A binder for this site has to cover exposed hydrocarbon while accommodating the charged and polar groups scattered through it. The target is an AraC family transcriptional regulator from Aeromicrobium, and its surface here mixes leucines and alanines with glutamates and arginines across helices, strands and loops.

Target sequence: MRQGTGEITVAGVRWNLHAGAMVWVPAGVVHDVALRAGADLLSLYANVDLRPADPSWSRARVLRTDRLLSALVEHLADDAPHPGRRHLCWTLYVDLMADATDLFDSMTLPTDPHARSVAEQILRAPGDPRGIEAWASGAGVSARTLMRAFVRDTGCTFGRWRTLARLNAGAALIVAGEPVHLVAEAVGYRTSSGFIASFRAEFGTTPERYRRRLR

Starting nanobody (VHH): QVQLVESGGGLVQAGGSLRLSCAASGSISSFPIMGWYRQAPGKERELVAAITNGGTALYADSVKGRFTISRDNAKNTVYLQMNSLKPEDTAVYYCNFKDFYYSGGGLFLEQYWGKGTPVTVSS

Predicted structure:
């Protein structure tokens, strides 16, 4: 996505796309694209033999672009490069893609209406300090009922689910260039060190390395 | 969706004070980070000050001790109090609010920018 927003459905999973997002769609995977007015999407098609070797590339992925990747896509989309240069650019593009990381982890929402309402509110305001008792009370159910609905419907505890929501929100703010200590507080962590430790545990890298990789 | 209107800029003598306001068209209570940026002619836009929903503020080194960011959720407004102004503070000042939205199994960040309010500090 060069500009604007759009929606893509890949293998039955829907994704909203913003400028700076890139979607990898493996050969043979069913997908549909819906663009909002004013959106600009640049598409490239690759031979399956050029796919990075890691098995994660055999499935669809949503990735943040960087300056080099974006420039390569624009250059490859322009027919000006002669075939030799196109091959070198494509080889470099595939090599850089091998190191790419996903923009966001997918999150499973609960199917229970009360738990789903709580989950949606948390996603809008991940820094909300309310504990499970307060969330359950606002939803008109017991804390035990809410906890059981999260485990049954998402496969994770409420606390684990909220941590993932907070870390995904933190990743978005990190990519937007916000200082780590501001991000930590904004998504509900008491300390920067606590946020950094949780972020590293979930994303395999520190917030600062994550930001640099996507720049 | 959300509109931001800056006000309070203008011409001021060095050492003087201005208060910038950024009024939002809707509630600001859920925005995780709100802030002020500035852009001087021929320079890139830079962060001046930011405040979280929890009230923690961050300032650029060049303005620490002189500028104060605050917010009023009841008025849906973010303020920048600028004291001891210097000619190098001359720029167009923009407010920026960051918001989250959820769609398609993912969480995304949206940004809202004001149109800018010019500040000129004469020597």
């Amino acid at each position: 996505m060069r500009q604007g927003t759009g929606e893509i459905t890949v293998a039955g999973v829907r994704w909203n796309l913003h400028a700076g997002a890139m979607v990898w769609v493996p050969a043979g995977v069913v997908h549909d694209v819906a663009l909002r007015a004013g959106a600009d999407l640049l598409s490239l098609y690759a031979n399956v033999d050029l796919r990075p070797a890691d098995p994660s590339w055999s499935r669809a992925r949503v990735l943040r672009t960087d300056r080099l990747l974006s420039a390569l896509v624009e250059h490859l989309a322009d027919d000006a490069p002669h075939p030799g240069r196109r091959h070198l650019c494509w080889t470099l593009y595939v090599d850089l893609m091998a190191d790419a990381t996903d923009l966001f982890d997918s999150m499973t929402l609960p199917t229970d209406p009360h738990a789903r309402s709580v989950a949606e509110q948390i996603l809008r305001a991940p820094g909300d300090p309310r504990g499970i008792e307060a969330w359950a009370s606002g939803a008109g159910v017991s804390a035990r009922t809410l906890m059981r609905a999260f485990v049954r419907d998402t496969g994770c505890t409420f606390g684990r689910w909220r941590t993932l929501a907070r870390l995904n929100a933190g990743a978005a703010l990190i990519v937007a260039g916000e200082p780590v200590h501001l991000v930590a507080e904004a998504v509900g962590y008491r300390t920067s060190s606590g946020f950094i430790a949780s972020f590293r545990a979930e994303f395999g890298t520190t917030p600062e390395r994550y930001r640099r990789r996507l720049r | 969706q959300v509109q931001l209107v800056e006000s309070g800029g203008g011409l001021v003598q060095a050492g003087g004070s201005l208060r910038l306001s950024c009024a939002a068209s809707g509630s600001i209570s859920s925005f995780p980070i709100m802030g002020w940026y500035r852009q001087a002619p021929g320079k890139e836009r830079e962060l001046v000050a930011a405040i979280t929903n929890g009230g923690t503020a961050l300032y650029a080194d060049s303005v620490k001790g002189r500028f104060t960011i605050s917010r009023d959720n009841a008025k849906n407004t973010v303020y920048l109090q600028m004291n001891s102004l210097k000619p190098e503070d001359t720029a167009v000042y923009y407010c920026n609010f960051k918001d989250f939205y959820y769609s398609g199994g993912g969480l995304f960040l949206e940004q809202y920018w004001g149109k800018g309010t010019p500040v000129t500090v004469s020597s």

All structures and effects on binding described here are computed predictions, with no laboratory measurement behind them. Residues are numbered sequentially along each chain, not by an antibody scheme. Each mutant is made from, and compared with, the working design, meaning the best binder up to that point.

## Mutant 1: K98E

Binder K98, in CDR3, forms a salt bridge with target E178. Reversing its charge is predicted to weaken binding greatly, and the mutant cannot be placed reliably on the target. The likely cause is that an attractive pair becomes two repelling carboxylates.

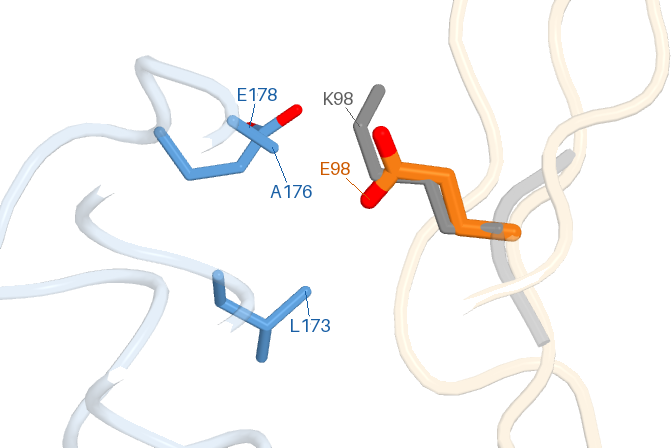
K98E laid onto the earlier pose, with the old side chain gray, the new one orange, and target L173, A176 and E178 blue. Each close-up shows one of several predicted models, with close polar atoms joined by dashes; the text follows the consensus of the predictions, so the two can differ.

## Mutant 2: T56L

In CDR2, T56 rests against target E185 and hydrogen bonds to it. Leucine here is predicted to strengthen binding. It gives up that bond but lies across target H181, L182 and E185, so the wider nonpolar coverage probably outweighs the loss. Binder Y102 also gains a hydrogen bond to the backbone of target M107. T56L enters the working design.

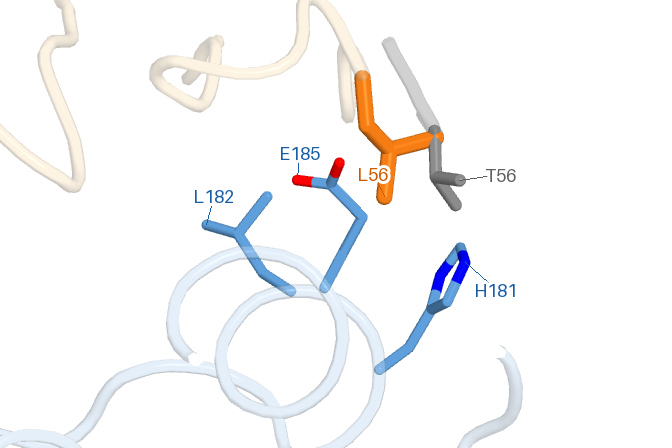
T56L beside target H181, L182 and E185.

## Mutant 3: F100L

The ring of CDR3 residue F100 sits against target P126, A169 and L173. Replacing it with leucine is predicted to weaken binding. The smaller side chain keeps A169 and L173 but misses P126, and binder Y102 loses its backbone hydrogen bond. This patch seems to need the ring's reach as well as its hydrophobicity.

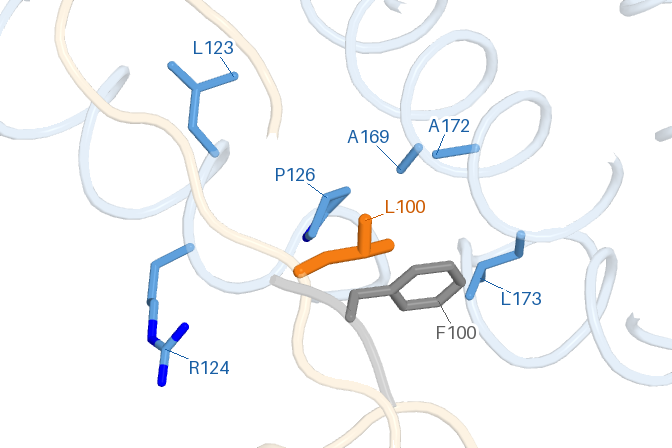
F100L with target P126, A169 and L173 among the surrounding residues.

## Mutant 4: T52Y

T52 of CDR2 touches target L182, E185 and A186, with a hydrogen bond to E185. With tyrosine, predicted binding weakens sharply. The new side chain still meets L182 and A186 but loses E185 altogether, probably because its hydroxyl lies too far out to replace threonine's.

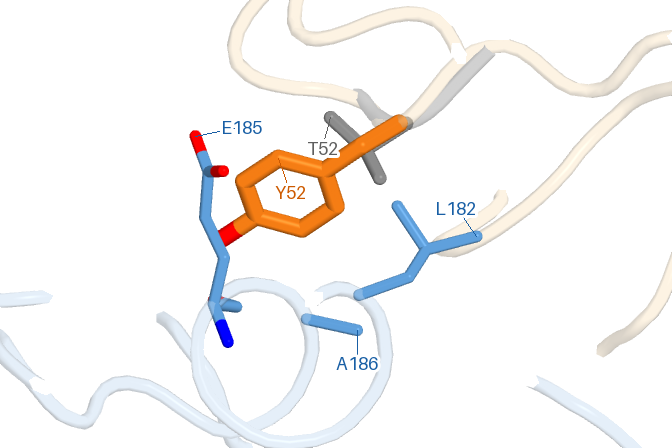
T52Y near target L182, E185 and A186, with the old binder laid onto the new pose.

## Mutant 5: Y102F

CDR3 residue Y102 lies against target L109 and L123 and hydrogen bonds to the backbone of target M107. Removing its hydroxyl leaves predicted binding about unchanged. Phenylalanine contacts M107, L109 and L123, suggesting that the ring does most of the work. The working design keeps tyrosine.

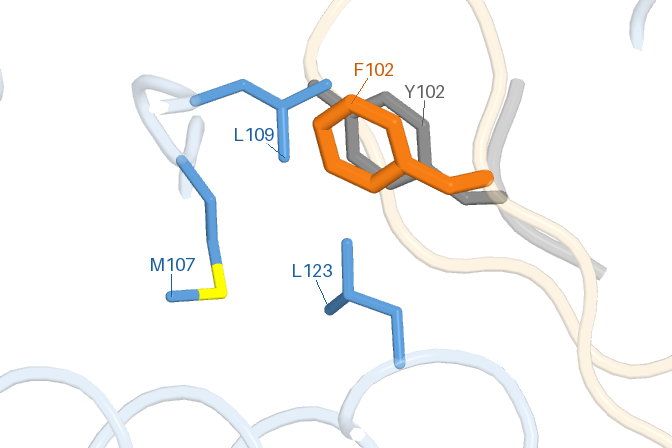
Y102F beside target M107, L109 and L123.

## Mutant 6: L56F/L109F

Binder L56 covers target H181, L182 and E185, while binder L109, in CDR3, meets target A172 and L173. Enlarging both to phenylalanine is predicted to weaken binding. F56 keeps the same partners, whereas F109 trades A172 for A176. A backbone hydrogen bond between binder G105 and target M107 also disappears. The rings may fit these helical surfaces less well, but neither mutation can be blamed alone.

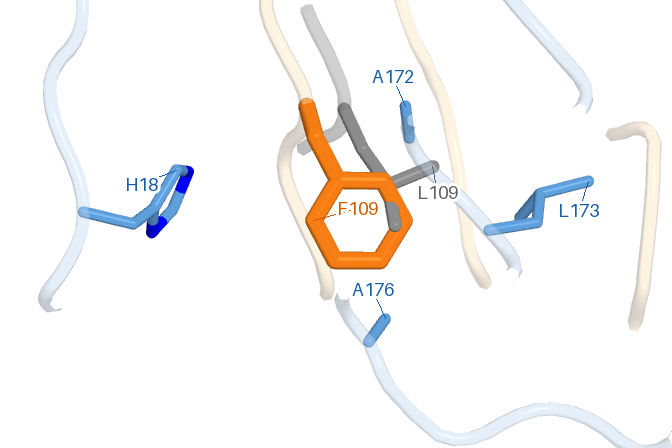
L109F with target H18, A172, L173 and A176.

## Mutant 7: F108Y

F108, in CDR3, has no consistent contact with the target at this stage. Adding a hydroxyl is predicted to weaken binding. The tyrosine only grazes target N16, and the binder settles in a different position. The contacts offer no clear explanation.

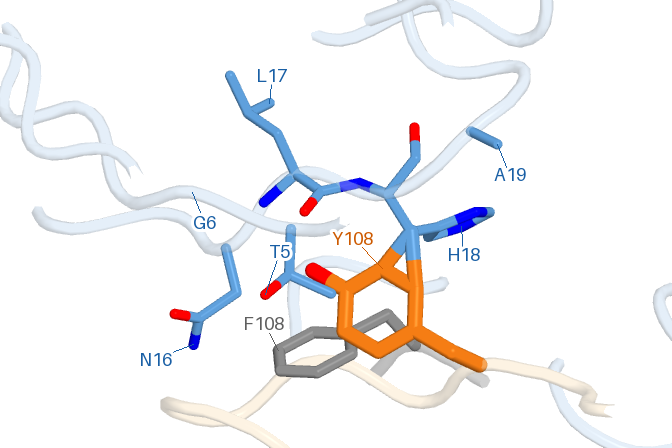
F108Y near target N16, L17 and H18.

## Mutant 8: A50L/S103T

A50 in CDR2 just brushes target L182, and S103 in CDR3 is similarly close to target W15. Together, the mutations are predicted to weaken binding. L50 makes fuller contact with L182 and T103 skims target R14, but the backbone bond from binder G105 to target M107 is lost. Added bulk at either position may disturb how CDR3 sits.

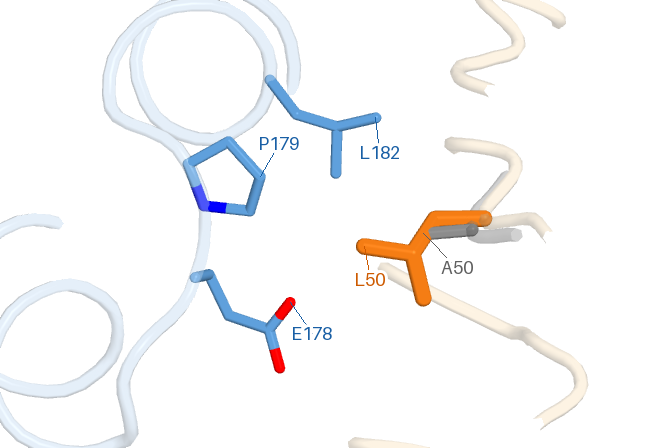
A50L beside target E178, P179 and L182.

## Mutant 9: T52S/G104R

Binder T52 hydrogen bonds to target E185 and touches L182 and A186, while G104 in CDR3 lightly touches target W15. Predicted binding weakens with this pair. Serine preserves the E185 bond, and arginine finds no stable partner. The binder moves, and its Y102 and G105 lose their bonds to the backbone of target M107. Losing either threonine's methyl group or glycine's flexibility could be responsible.

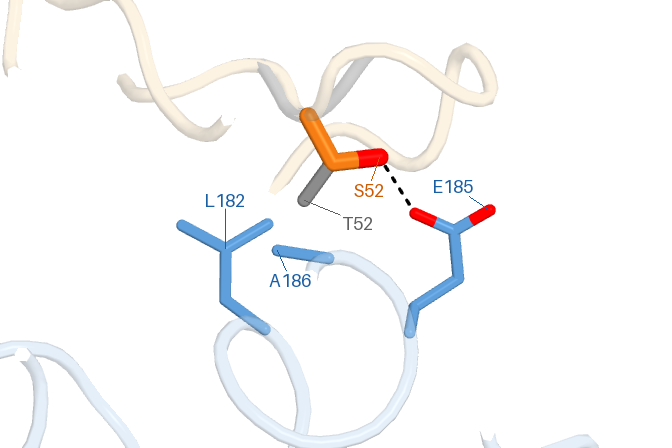
T52S near target L182, E185 and A186, with the old binder laid onto the new pose.

## Mutant 10: G106F

G106 in CDR3 makes only glancing contact with target F104. A phenylalanine in its place is predicted to strengthen binding. The ring nestles against target W15, F104, D105 and S106, probably burying surface that glycine leaves open. Binder Y101 also gains contacts with target R14 and N16, including a hydrogen bond to the N16 backbone. G106F joins T56L in the working design.

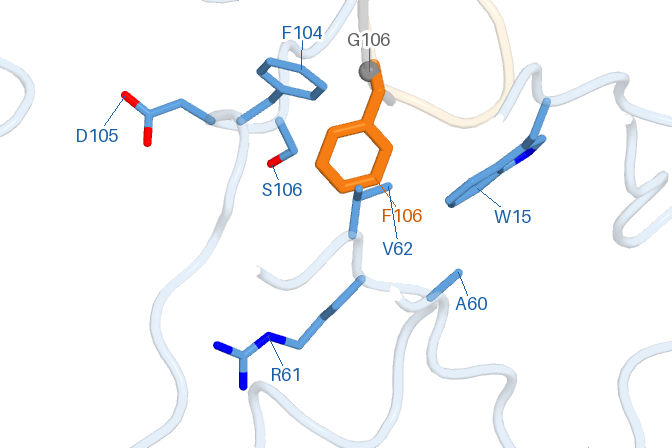
G106F with target W15, V62, F104, D105 and S106.

## Mutant 11: F108E

In the updated working design, binder F108 lies against target W15, N16 and V62. Glutamate at this position is predicted to weaken binding. Only a faint contact with N16 remains, and binder Y101 loses its hold on target R14 and N16. A carboxylate is presumably a poor match for the nonpolar tryptophan and valine.

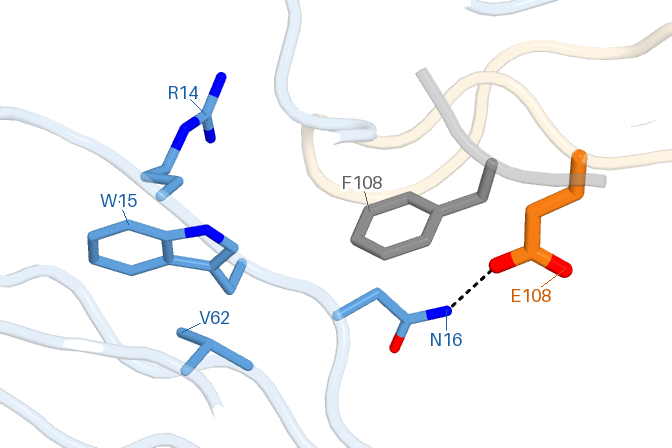
F108E beside target R14, W15, N16 and V62.

## Mutant 12: F100V

Binder F100 spans target P126, A169 and L173. Shortening it to valine is predicted to weaken binding severely. As with leucine, P126 is lost, and this time the binder also repositions, with its Y37 losing a hydrogen bond to target E178. The larger penalty for the shorter side chain supports the idea that reach matters here.

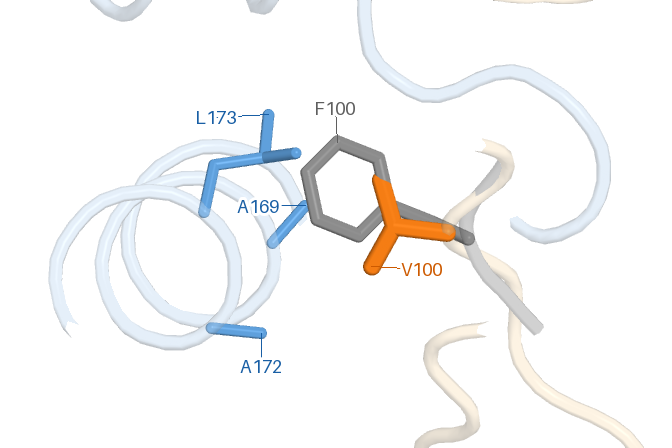
F100V near target A169, A172 and L173, with the old binder laid onto the new pose.

## Mutant 13: Y102F/F108L

Binder Y102 contacts target M107, L109 and L123 and bonds to the M107 backbone, while binder F108 meets target W15, N16 and V62. The combination is predicted to strengthen binding. F102 keeps its neighbors without the hydrogen bond, and L108 sits against target W15 and F104. Since Y102F alone makes little difference, a better fit by leucine is the likelier source of the gain, although that comparison lacks G106F. Both mutations are carried forward.

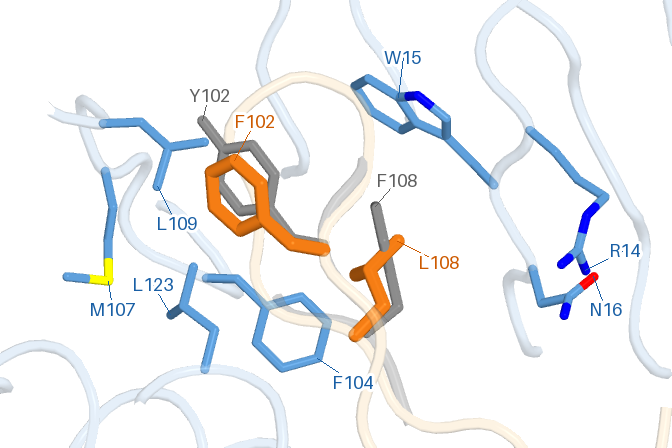
Y102F/F108L with target W15, F104, M107, L109 and L123.

## Mutant 14: F100P/L107R

Binder F100 covers target P126, A169 and L173, and its CDR3 neighbor L107 covers target L123, N168 and A169. Changing both is predicted to weaken binding greatly. Proline misses P126, arginine hydrogen bonds to target N168 and Y210 and touches F203, and the binder is displaced. The new bonds apparently cannot offset lost nonpolar contact or a constrained backbone, though the two mutations are not separated.

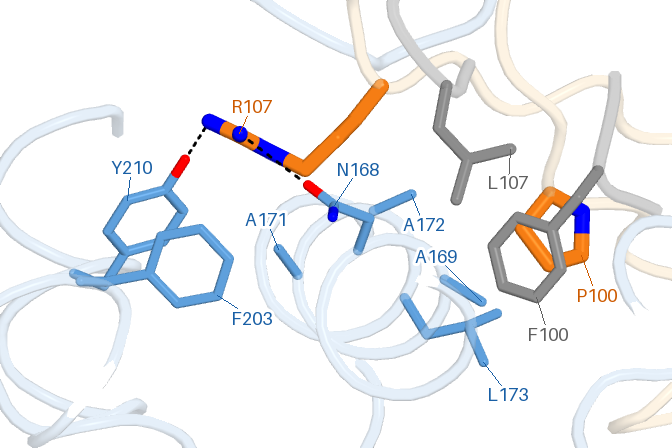
F100P/L107R near target N168, A169, L173, F203 and Y210, with the old binder laid onto the new pose.

## Mutant 15: T52W/L58Y

In CDR2, T52 touches target L182 and bonds to E185, while L58 rests on target P179, H181 and L182. Predicted binding is much weaker with the two aromatics. W52 moves to target A125, P126 and A186, bonding to the A186 backbone, and Y58 meets L182 and E185. Binder I33 loses target E178 and A186, and binder L56 loses L182. Either ring, or both, may crowd this part of the interface.

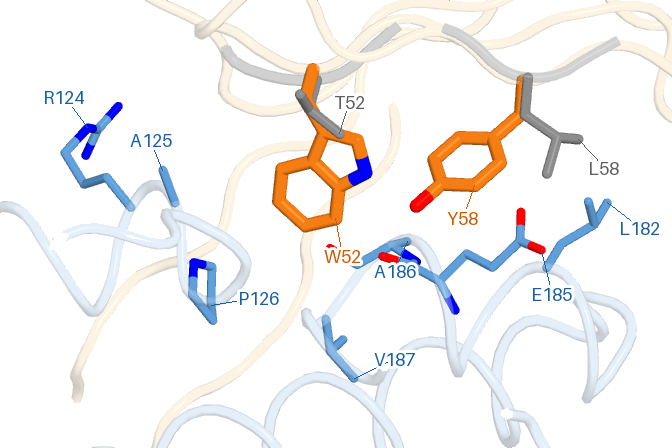
T52W/L58Y near target A125, P126, L182, E185 and A186, with the old binder laid onto the new pose.

## Mutant 16: P32W

P32 in CDR1 makes marginal contact with target A186. Tryptophan is predicted to weaken binding drastically, leaving no dependable model of the complex. There are no new contacts to interpret, but a clash or an altered loop shape is plausible.

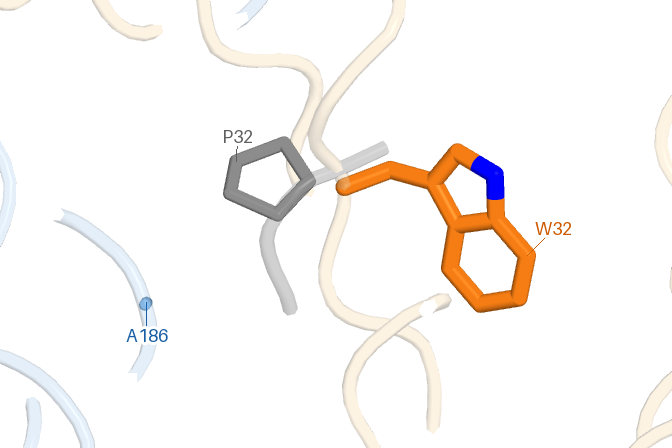
P32W laid onto the earlier pose beside target A186.

## What the predictions favor

The best design overall is mutant 13, which carries T56L/Y102F/G106F/F108L. It is predicted to bind much more strongly than the starting nanobody, and its interface is modelled with confidence.

Final sequence: QVQLVESGGGLVQAGGSLRLSCAASGSISSFPIMGWYRQAPGKERELVAAITNGGLALYADSVKGRFTISRDNAKNTVYLQMNSLKPEDTAVYYCNFKDFYFSGGFLLLEQYWGKGTPVTVSS

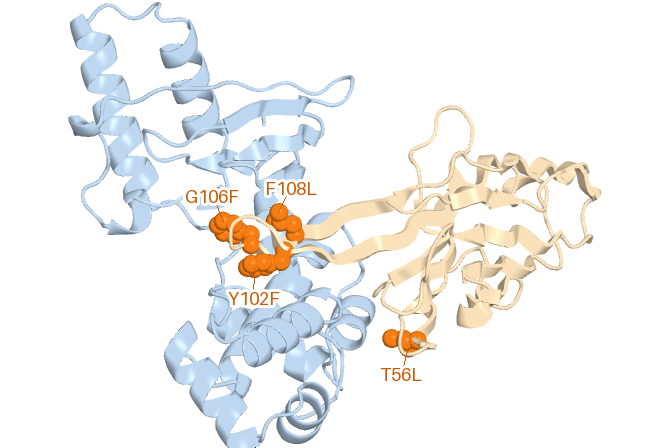
The final complex, with the target pale blue, the binder pale orange, and side chains that differ from the start as orange spheres.

The predictions favor broad nonpolar contact supported by well-placed partners for the target's glutamates. On the helical side, that means a positive lysine at binder position 98 for target E178, a compact threonine at 52 for target E185, and a phenylalanine at 100 long enough to reach target P126. Leucine suits binder position 56, while binder I33, L58, L107 and L109 supply further aliphatic contact, though none of these four is tested alone.

Toward the target's strands and loops, the favored binder has an aromatic ring at 102, where the hydroxyl is dispensable, and phenylalanine at 106 with leucine at 108 to cover target W15 and F104. It also retains the backbone hydrogen bond between binder G105 and target M107. The predictions argue against a negative charge at binder position 98, polar groups at 108, smaller side chains at 100, and bulky aromatics at 32 or 52.